The target is an S-adenosyl-L-methionine-dependent methyltransferase from Mycobacteriales.

Target sequence: MLVGVTTWNLDQHDGTLTLLTGVTGRAARMGHRLTIAMDSWRISVTGDGDTPTSARLIVDVDSLRVLSGTGGLTPLTGPEKTLIRGNALKTLSAKRFPTIEFDAQTITATDTGYRLAGPLTLHGVTRDIEVPVEVTDGRLSARATVSHKDFGIRPYSMAMGSMKVADEVVIEFSAALPAH

Starting minibinder: NDEEEKEIKRLIAIIIIDILKLLKIKDDDEFDKFSRQILELIEYALEYAAKSKLPKKKRIALIRVLEVLLLILDVIYNERKREIRRRNGEPDDD

Structure prediction before any mutation:
Amino acid sequence: MLVGVTTWNLDQHDGTLTLLTGVTGRAARMGHRLTIAMDSWRISVTGDGDTPTSARLIVDVDSLRVLSGTGGLTPLTGPEKTLIRGNALKTLSAKRFPTIEFDAQTITATDTGYRLAGPLTLHGVTRDIEVPVEVTDGRLSARATVSHKDFGIRPYSMAMGSMKVADEVVIEFSAALPAH
Amino acid sequence: NDEEEKEIKRLIAIIIIDILKLLKIKDDDEFDKFSRQILELIEYALEYAAKSKLPKKKRIALIRVLEVLLLILDVIYNERKREIRRRNGEPDDD
């Protein structure tokens, strides 16, 4: 008997999903710390009445867009952003693995929102993660850290190895809650 | 100032000549060693230019030239490493 099953849907028009990347290595000060948007994603949330029980996020890897960069010796230019996008897609093997998927199979209420738990599939590798989600004034926000190594991804390297993308990538998500 | 600009341009010229010499090196160990020497020279020139008192527009332009040279070196270095892997029967990491 499945009375009261509720579904909420969100996509990139409801919020933002960004990646924050760092630089490591001997010459790290010459590289840029990047803010990268994922411009195409969708979330479906299933609940029992108003209580969410599961959620699924799907992100289109090809929607990756370099927004900005800080640091480095010169301002990041448009042509550089284009090159960085291409390198990022290659690093992620986007043709082979066109989506990133998070399947929150357990949702636990917290004082300030929820804790989502389940498998993240990225670069063909699946690992269980937990993601705290804050709910404030009708908005969801979440912050997680993902390691290149944990997903078999070699961080992009340049300048003969003197600069590398840092292993940890910060994921930031924010979205407006849909009305019931 | 004139002296800092002249020095940066001199370093650029030396780096270009060294990259052309690098393309002719057949010994793998000599190639690797010289590539790293060129890298150090480019990094020195970048730091020198970044700390210079040149007008901002000129300073950025010279730094971008150096950044292009660094990219060129990186491409040459990585292509040679691919060739070495092929000669050794190793998988292509590209």
């Amino acid at each position: 008997m499945l009375v009261g099953v509720t579904t909420w849907n969100l996509d990139q028009h409801d919020g933002t999903l960004t990646l924050l990347t760092g630089v490591t290595g001997r010459a790290a000060r010459m590289g840029h710390r990047l803010t990268i948007a994922m411009d195409s994603w969708r979330i479906s949330v299933t609940g029992d009445g108003d209580t969410p029980t599961s959620a699924r996020l799907i992100v289109d890897v090809d929607s990756l867009r370099v927004l900005s960069g800080t640091g480095g010796l010169t301002p990041l230019t448009g042509p550089e952003k284009t090159l960085i996008r291409g390198n990022a897609l290659k690093t992620l093997s986007a043709k082979r693995f066109p989506t990133i998927e998070f399947d929150a199979q357990t949702i636990t209420a917290t004082d300030t929102g929820y804790r989502l738990a389940g498998p993240l599939t990225l670069h063909g590798v699946t690992r269980d993660i937990e993601v705290p989600v804050e709910v404030t004034d009708g908005r969801l926000s979440a912050r997680a850290t993902v390691s290149h190594k944990d997903f078999g991804i070699r961080p992009y390297s340049m300048a003969m190895g003197s600069m590398k993308v840092a292993d940890e990538v910060v994921i930031e998500f924010s979205a407006a809650l849909p009305a019931h | 100032n004139d002296e800092e600009e002249k020095e940066i341009k001199r370093l650029i010229a030396i780096i270009i000549i060294d990259i052309l010499k690098l393309l002719k090196i057949k010994d793998d160990d000599e190639f690797d060693k010289f590539s790293r020497q060129i890298l150090e020279l480019i990094e020195y020139a970048l730091e020198y230019a970044a700390k210079s008192k040149l007008p901002k527009k000129k300073r950025i332009a010279l730094i971008r030239v150096l950044e292009v040279l660094l990219l060129i070196l990186d491409v040459i270095y990585n292509e040679r490493k691919r060739e070495i892997r092929r000669r050794n029967g190793e998988p292509d990491d590209d």

All structures and outcomes here are computed rather than measured, with each edit judged at the predicted interface.

In the first round, assuming the binder acquires E43V/A50S, the complex is predicted to be about as stable as before. On helix 2, E43 forms a salt bridge with target R26 and rests on target M30, which valine hardly reaches. Binder E40 takes over the bridge and S50 settles against target L73, which may offset the loss. The starting design remains the incumbent.

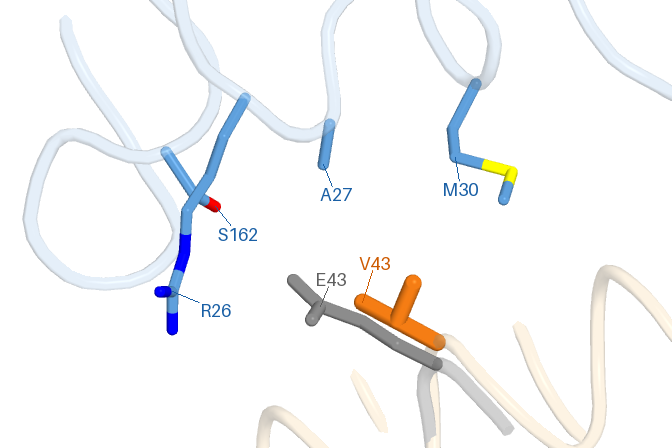
E43V beside target R26, A27, M30 and S162, with the old side chain gray, the new one orange and target residues blue. Throughout, dashed lines are the polar contacts of just the one model drawn; the description keeps to bonds found in a majority of the models.

The E47Y/I63Y/R64V/Y77V variant of round two is expected to bind far less avidly than the incumbent. It has no reliable placement, so only the old contacts can guide us. The edits remove the salt bridges from E47 to target R29 and from R64 to target E80, and change side chains lying on target T74 and M160. Any of these could matter.

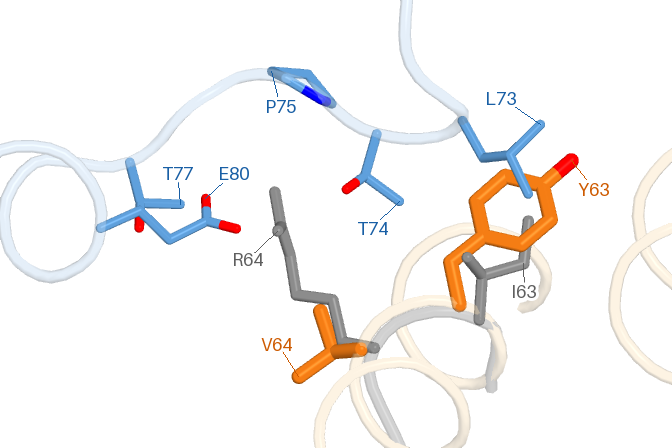
R64V and I63Y, laid onto the earlier design's pose, near target T74, P75 and E80.

Round three brings L46Y/D74F, and predicted affinity is greatly reduced, with no dependable binding geometry. In the incumbent, L46 fits against target M30 and L73, while D74, on helix 3, hydrogen-bonds to the backbone of target A159 and M160. Phenylalanine cannot make those bonds, and tyrosine may be too bulky for the leucine's place.

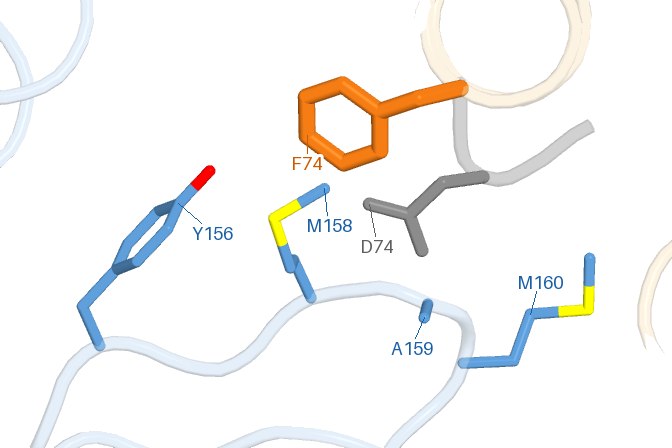
D74F beside target M158, A159 and M160.

Relative to the incumbent, E47R/E67H in round four seems to disfavor complex formation in the model. Arginine replaces the salt bridge to target R29 with a glancing contact between like charges. H67 only brushes target L73 and T74, giving up the glutamate's hydrogen bond to the threonine. Both losses plausibly contribute.

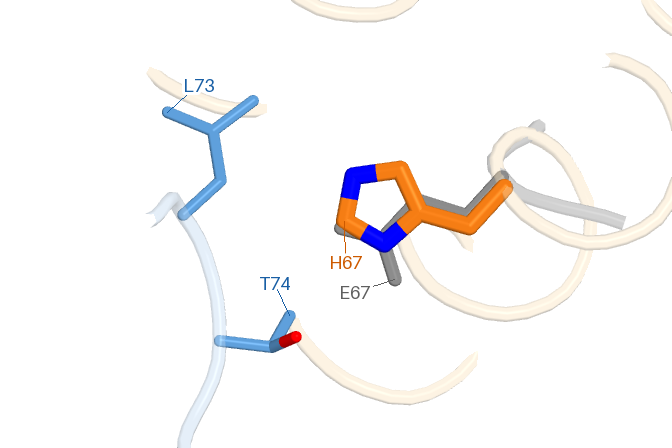
E67H beside target L73 and T74.

In round five, the predicted affinity conferred by L46V/I63N/E67N/D94W trails that of the incumbent. V46 keeps its partners and N67 still bonds to target T74, but N63 shifts from that threonine to target L73. At the binder's tail, W94 forfeits the salt bridge to target K90. Contacts with target M30, A159 and M160 also slip elsewhere, so the cost may be spread out.

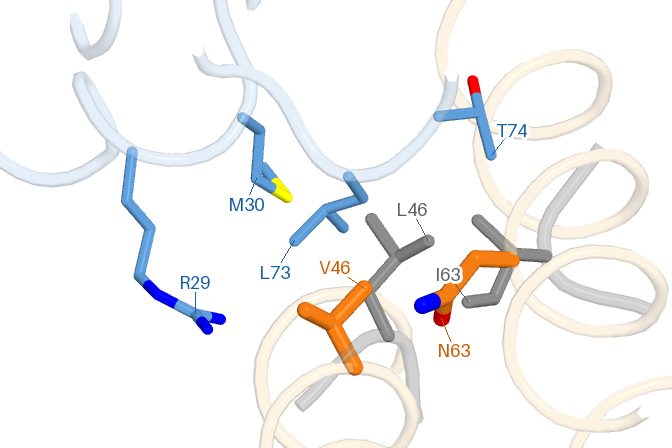
L46V and I63N among target R29, M30, L73 and T74.

If the binder takes on I63D/E67H in round six, the complex is predicted to be much less stable, and its arrangement becomes uncertain. Both helix 3 positions originally touch target T74. Since E67H also figured in the milder loss of round four, I suspect the charge placed where isoleucine made nonpolar contact, although neither edit is isolated.

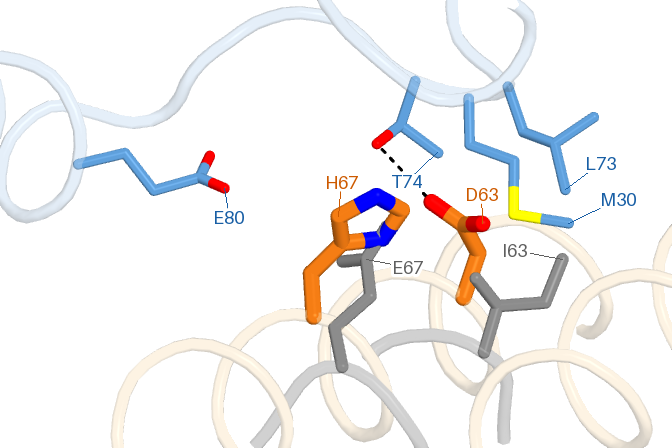
I63D and E67H near target M30, L73, T74 and E80.

Round seven's S35A/R36K/L46M/I60Y variant is expected to bind about as well as the incumbent. Y60 extends from target T74 onto P75, M46 preserves the leucine's contacts, and A50 closes on target L73. K36 stays against target M160 while A35 eases away. These small shifts bring no net gain, and none is kept.

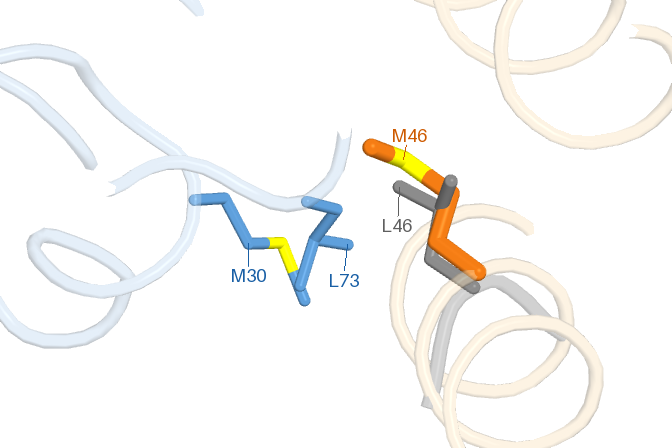
L46M beside target M30 and L73.

After E43F/I60Y in round eight, predicted affinity is improved. F43 spreads across target R26, A27, M30 and S162, while binder E40 picks up the salt bridge to that arginine. Y60 covers target T74 and P75, although E67 loses its hydrogen bond. A ring probably fills the largely nonpolar patch facing position 43 better than glutamate or valine does, but the gain belongs to the pair of edits. This variant becomes the incumbent.

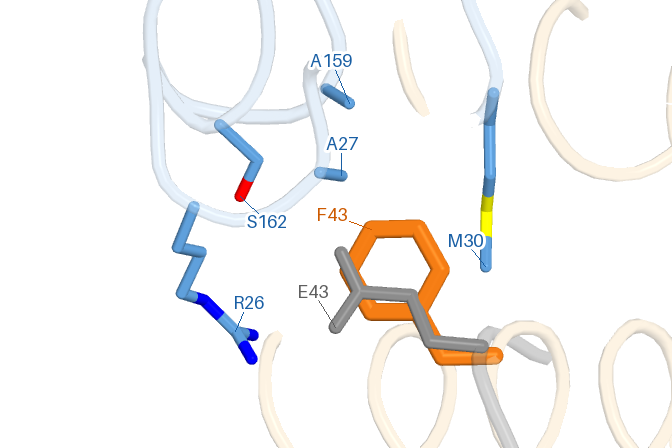
E43F among target R26, A27, M30, A159 and S162.

Against this new incumbent, E40D/L46M/E67Q/L73H in round nine appears to favor complex formation in the model. Q67 restores the hydrogen bond to target T74 and removes a negative charge near target E80, an attractive explanation though not an isolated one. D40 keeps the bridge to target R26, M46 stays on target M30 and L73, and binder H73 still meets target M160. Binder L70 lets go of target A159. All four edits are carried forward.

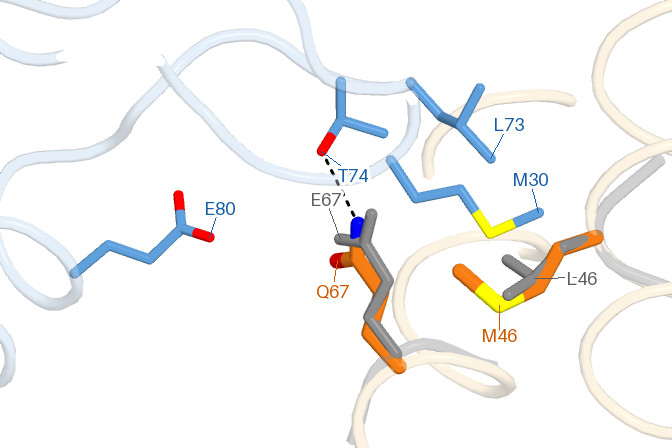
L46M and E67Q with target M30, L73, T74 and E80.

In round ten, the computed affinity with S35A/Y60I/H73L/I84R falls below the incumbent's. A35 draws back from target M160, but I60 and binder L73 retain their predecessors' partners, and position 84 makes no lasting contact before or after. The contacts do not really explain the drop.

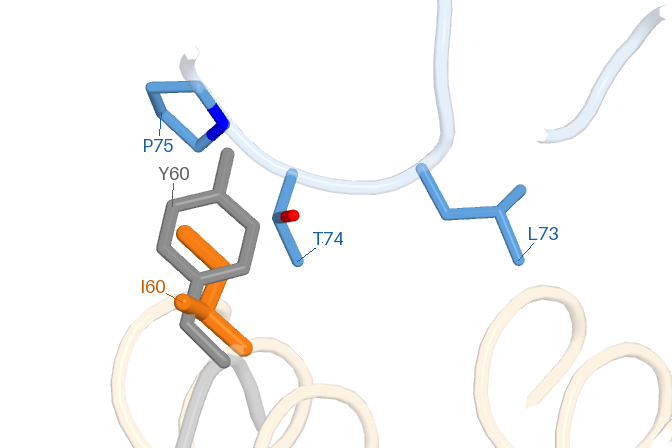
Y60I beside target L73, T74 and P75.

Should the binder acquire A61K/L71I in round eleven, the modelled complex is about as stable as before. Both positions are on helix 3, where 61 has no persistent partner and 71 only skims target M158 with either side chain. Little changes at the interface, and the incumbent stays.

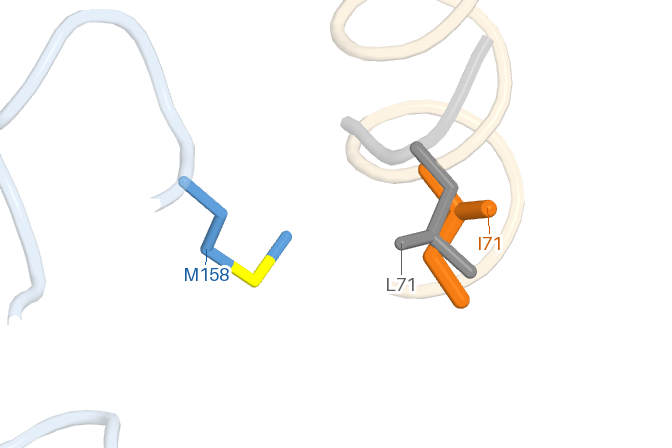
L71I beside target M158.

The D40E/F43L variant in round twelve is predicted to bind about as avidly as the incumbent and is not adopted. Either acid at 40 reaches target R26. Leucine holds target A27 and M30 but gives up the ring's contacts with target R26 and S162, while binder S35 and E47 lose some packing. Covering the alanine and methionine may be the main job of position 43.

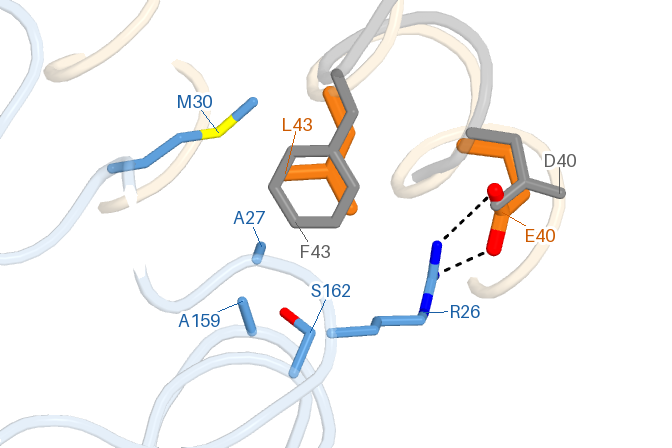
F43L and D40E near target R26, A27, M30 and S162.

With L39Y/R64H in round thirteen, predicted affinity is reduced. Y39 touches target A159 and M160 as leucine did. H64 still leans on target T74 but loses the arginine's hydrogen bonds to that residue and the target P75 backbone, along with its salt bridge to target E80. Histidine is probably too short and too weakly charged for this network. Binder S35, Q67 and H73 also lose contacts, so the tyrosine may share the blame.

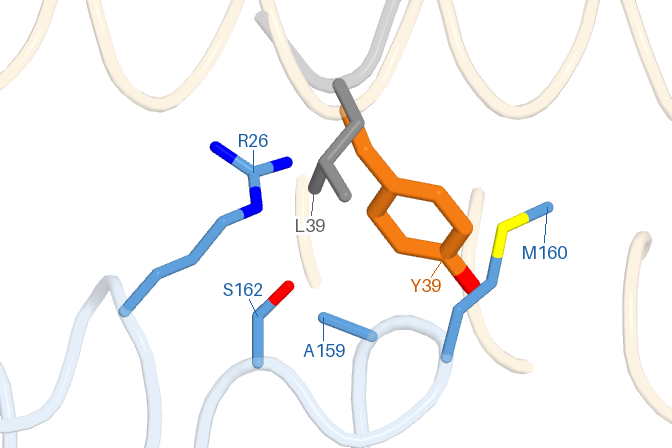
L39Y among target R26, A159, M160 and S162.

Compared with the incumbent, D32R/F43H/L71R/D74N in round fourteen is predicted to strongly disfavor complex formation, and no trustworthy pose emerges. The edits put arginines at the fringes of target M158 and M160, make position 43 more polar, and neutralize the aspartate that bonds to the target A159 backbone. As in round three, a large loss accompanies replacement of D74, again amid other changes.

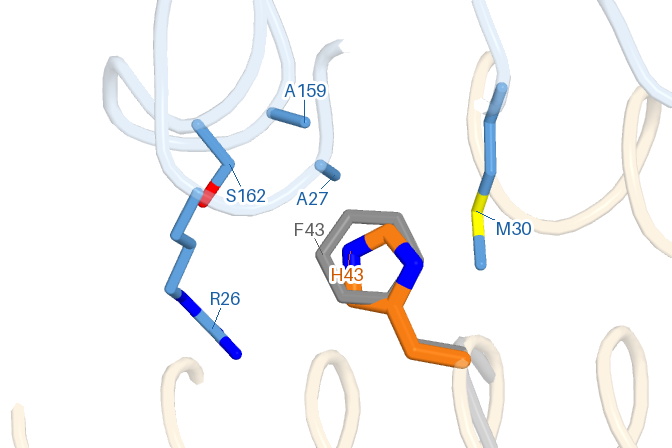
F43H, laid onto the earlier design's pose, near target R26, A27, M30 and S162.

In round fifteen, the expected affinity conferred by I17K/F43L/Y60I/V75Y roughly equals that of the incumbent, which stays. Positions 17, on helix 1, and 75 do not steadily engage the target. L43 again covers target A27 and M30, and I60 keeps target T74 while releasing P75. Neither aromatic ring looks indispensable in this background.

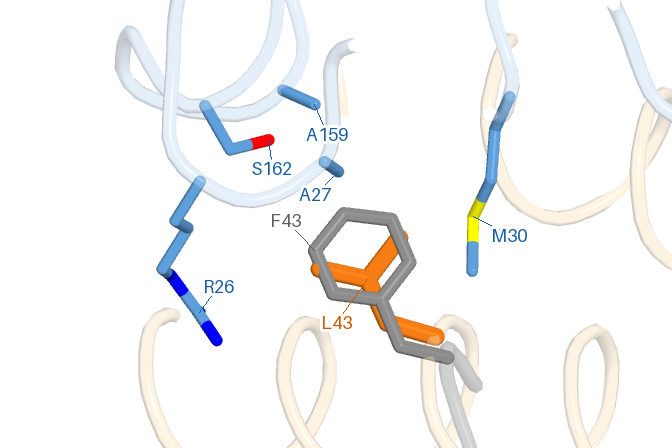
F43L beside target R26, A27, M30 and S162.

Assuming the binder acquires S35A/Y60I in round sixteen, the complex is predicted to be about as stable as before, and the incumbent is retained. A35 lies against target M160, and I60 loses target P75 at no evident cost. This points to H73L, I84R or their combination with these edits as the source of round ten's loss.

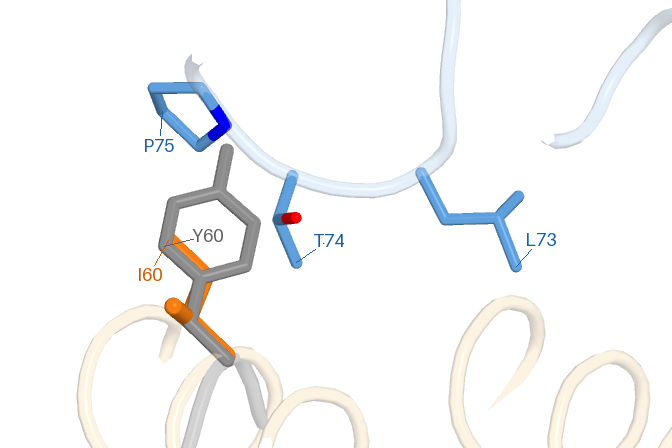
Y60I near target L73, T74 and P75.

Round seventeen's E4Q/S35A/P55S/Y60I variant is expected to bind about as well as the incumbent and does not replace it. The added edits, in helix 1 and a loop, make no sustained target contact. A35 stays on target M160, and I60 now reaches both target T74 and P75, suggesting that the proline contact makes little difference.

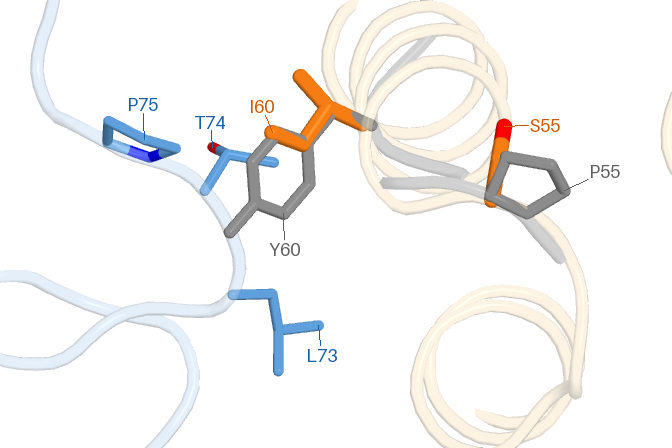
Y60I and P55S with target L73, T74 and P75.

After L39W/D40Y in round eighteen, predicted affinity is sharply reduced. W39 gains contacts with target R26 and S162 and a hydrogen bond to the target A159 backbone. However, Y40 abandons the salt bridge to target R26, and F43 shifts from target R26 and S162 toward A159 and M163. The tryptophan may crowd its neighbor just as the arginine loses its countercharge, so added contact need not mean a better fit.

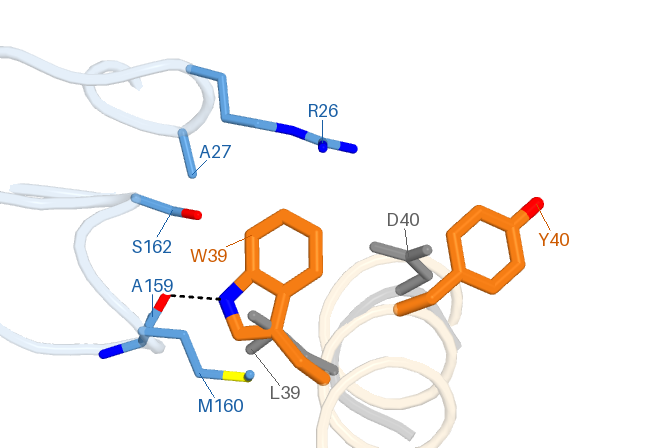
L39W and D40Y among target R26, A27, A159, M160 and S162.

The best design overall comes from round nine. It carries E40D/E43F/L46M/I60Y/E67Q/L73H, has a confidently modelled interface, and is predicted to bind far better than the start.

Final sequence: NDEEEKEIKRLIAIIIIDILKLLKIKDDDEFDKFSRQILDLIFYAMEYAAKSKLPKKKRYALIRVLQVLLLIHDVIYNERKREIRRRNGEPDDD

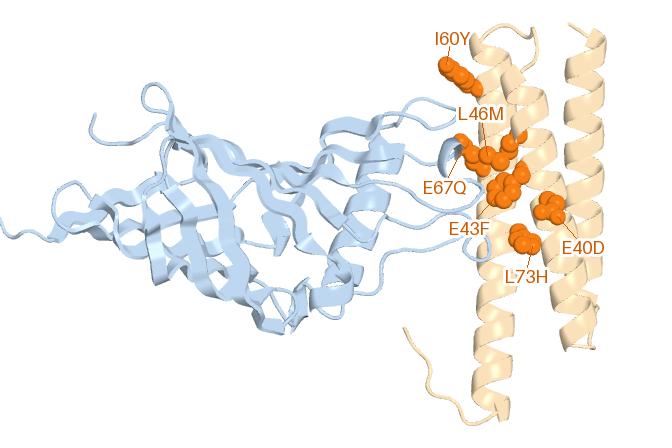
The final complex, with the target pale blue, the binder pale orange and side chains that differ from the start as orange spheres.

The predictions favor a binder that lays nonpolar side chains over target M30, L73 and M160 and pairs the charges around them. On helix 2, that means aspartate or glutamate at 40 for target R26, glutamate at 47 for target R29, phenylalanine or leucine at 43, methionine or leucine at 46, and leucine at 39. On helix 3, they favor I63, R64 and a neutral Q67 around target T74 and E80, with D74 bonding to the target A159 backbone and H73 and Y77 against target M160. In the tail, D93 pairs with target R154. Binder positions 35 and 60 appear more forgiving.

The changes to avoid are inferred from combined edits: large aromatics at 39, loss of the acids at 40, 47 or 74, tyrosine at 46, a polar or aromatic residue at 63, histidine at 67, and a shorter side chain in place of R64.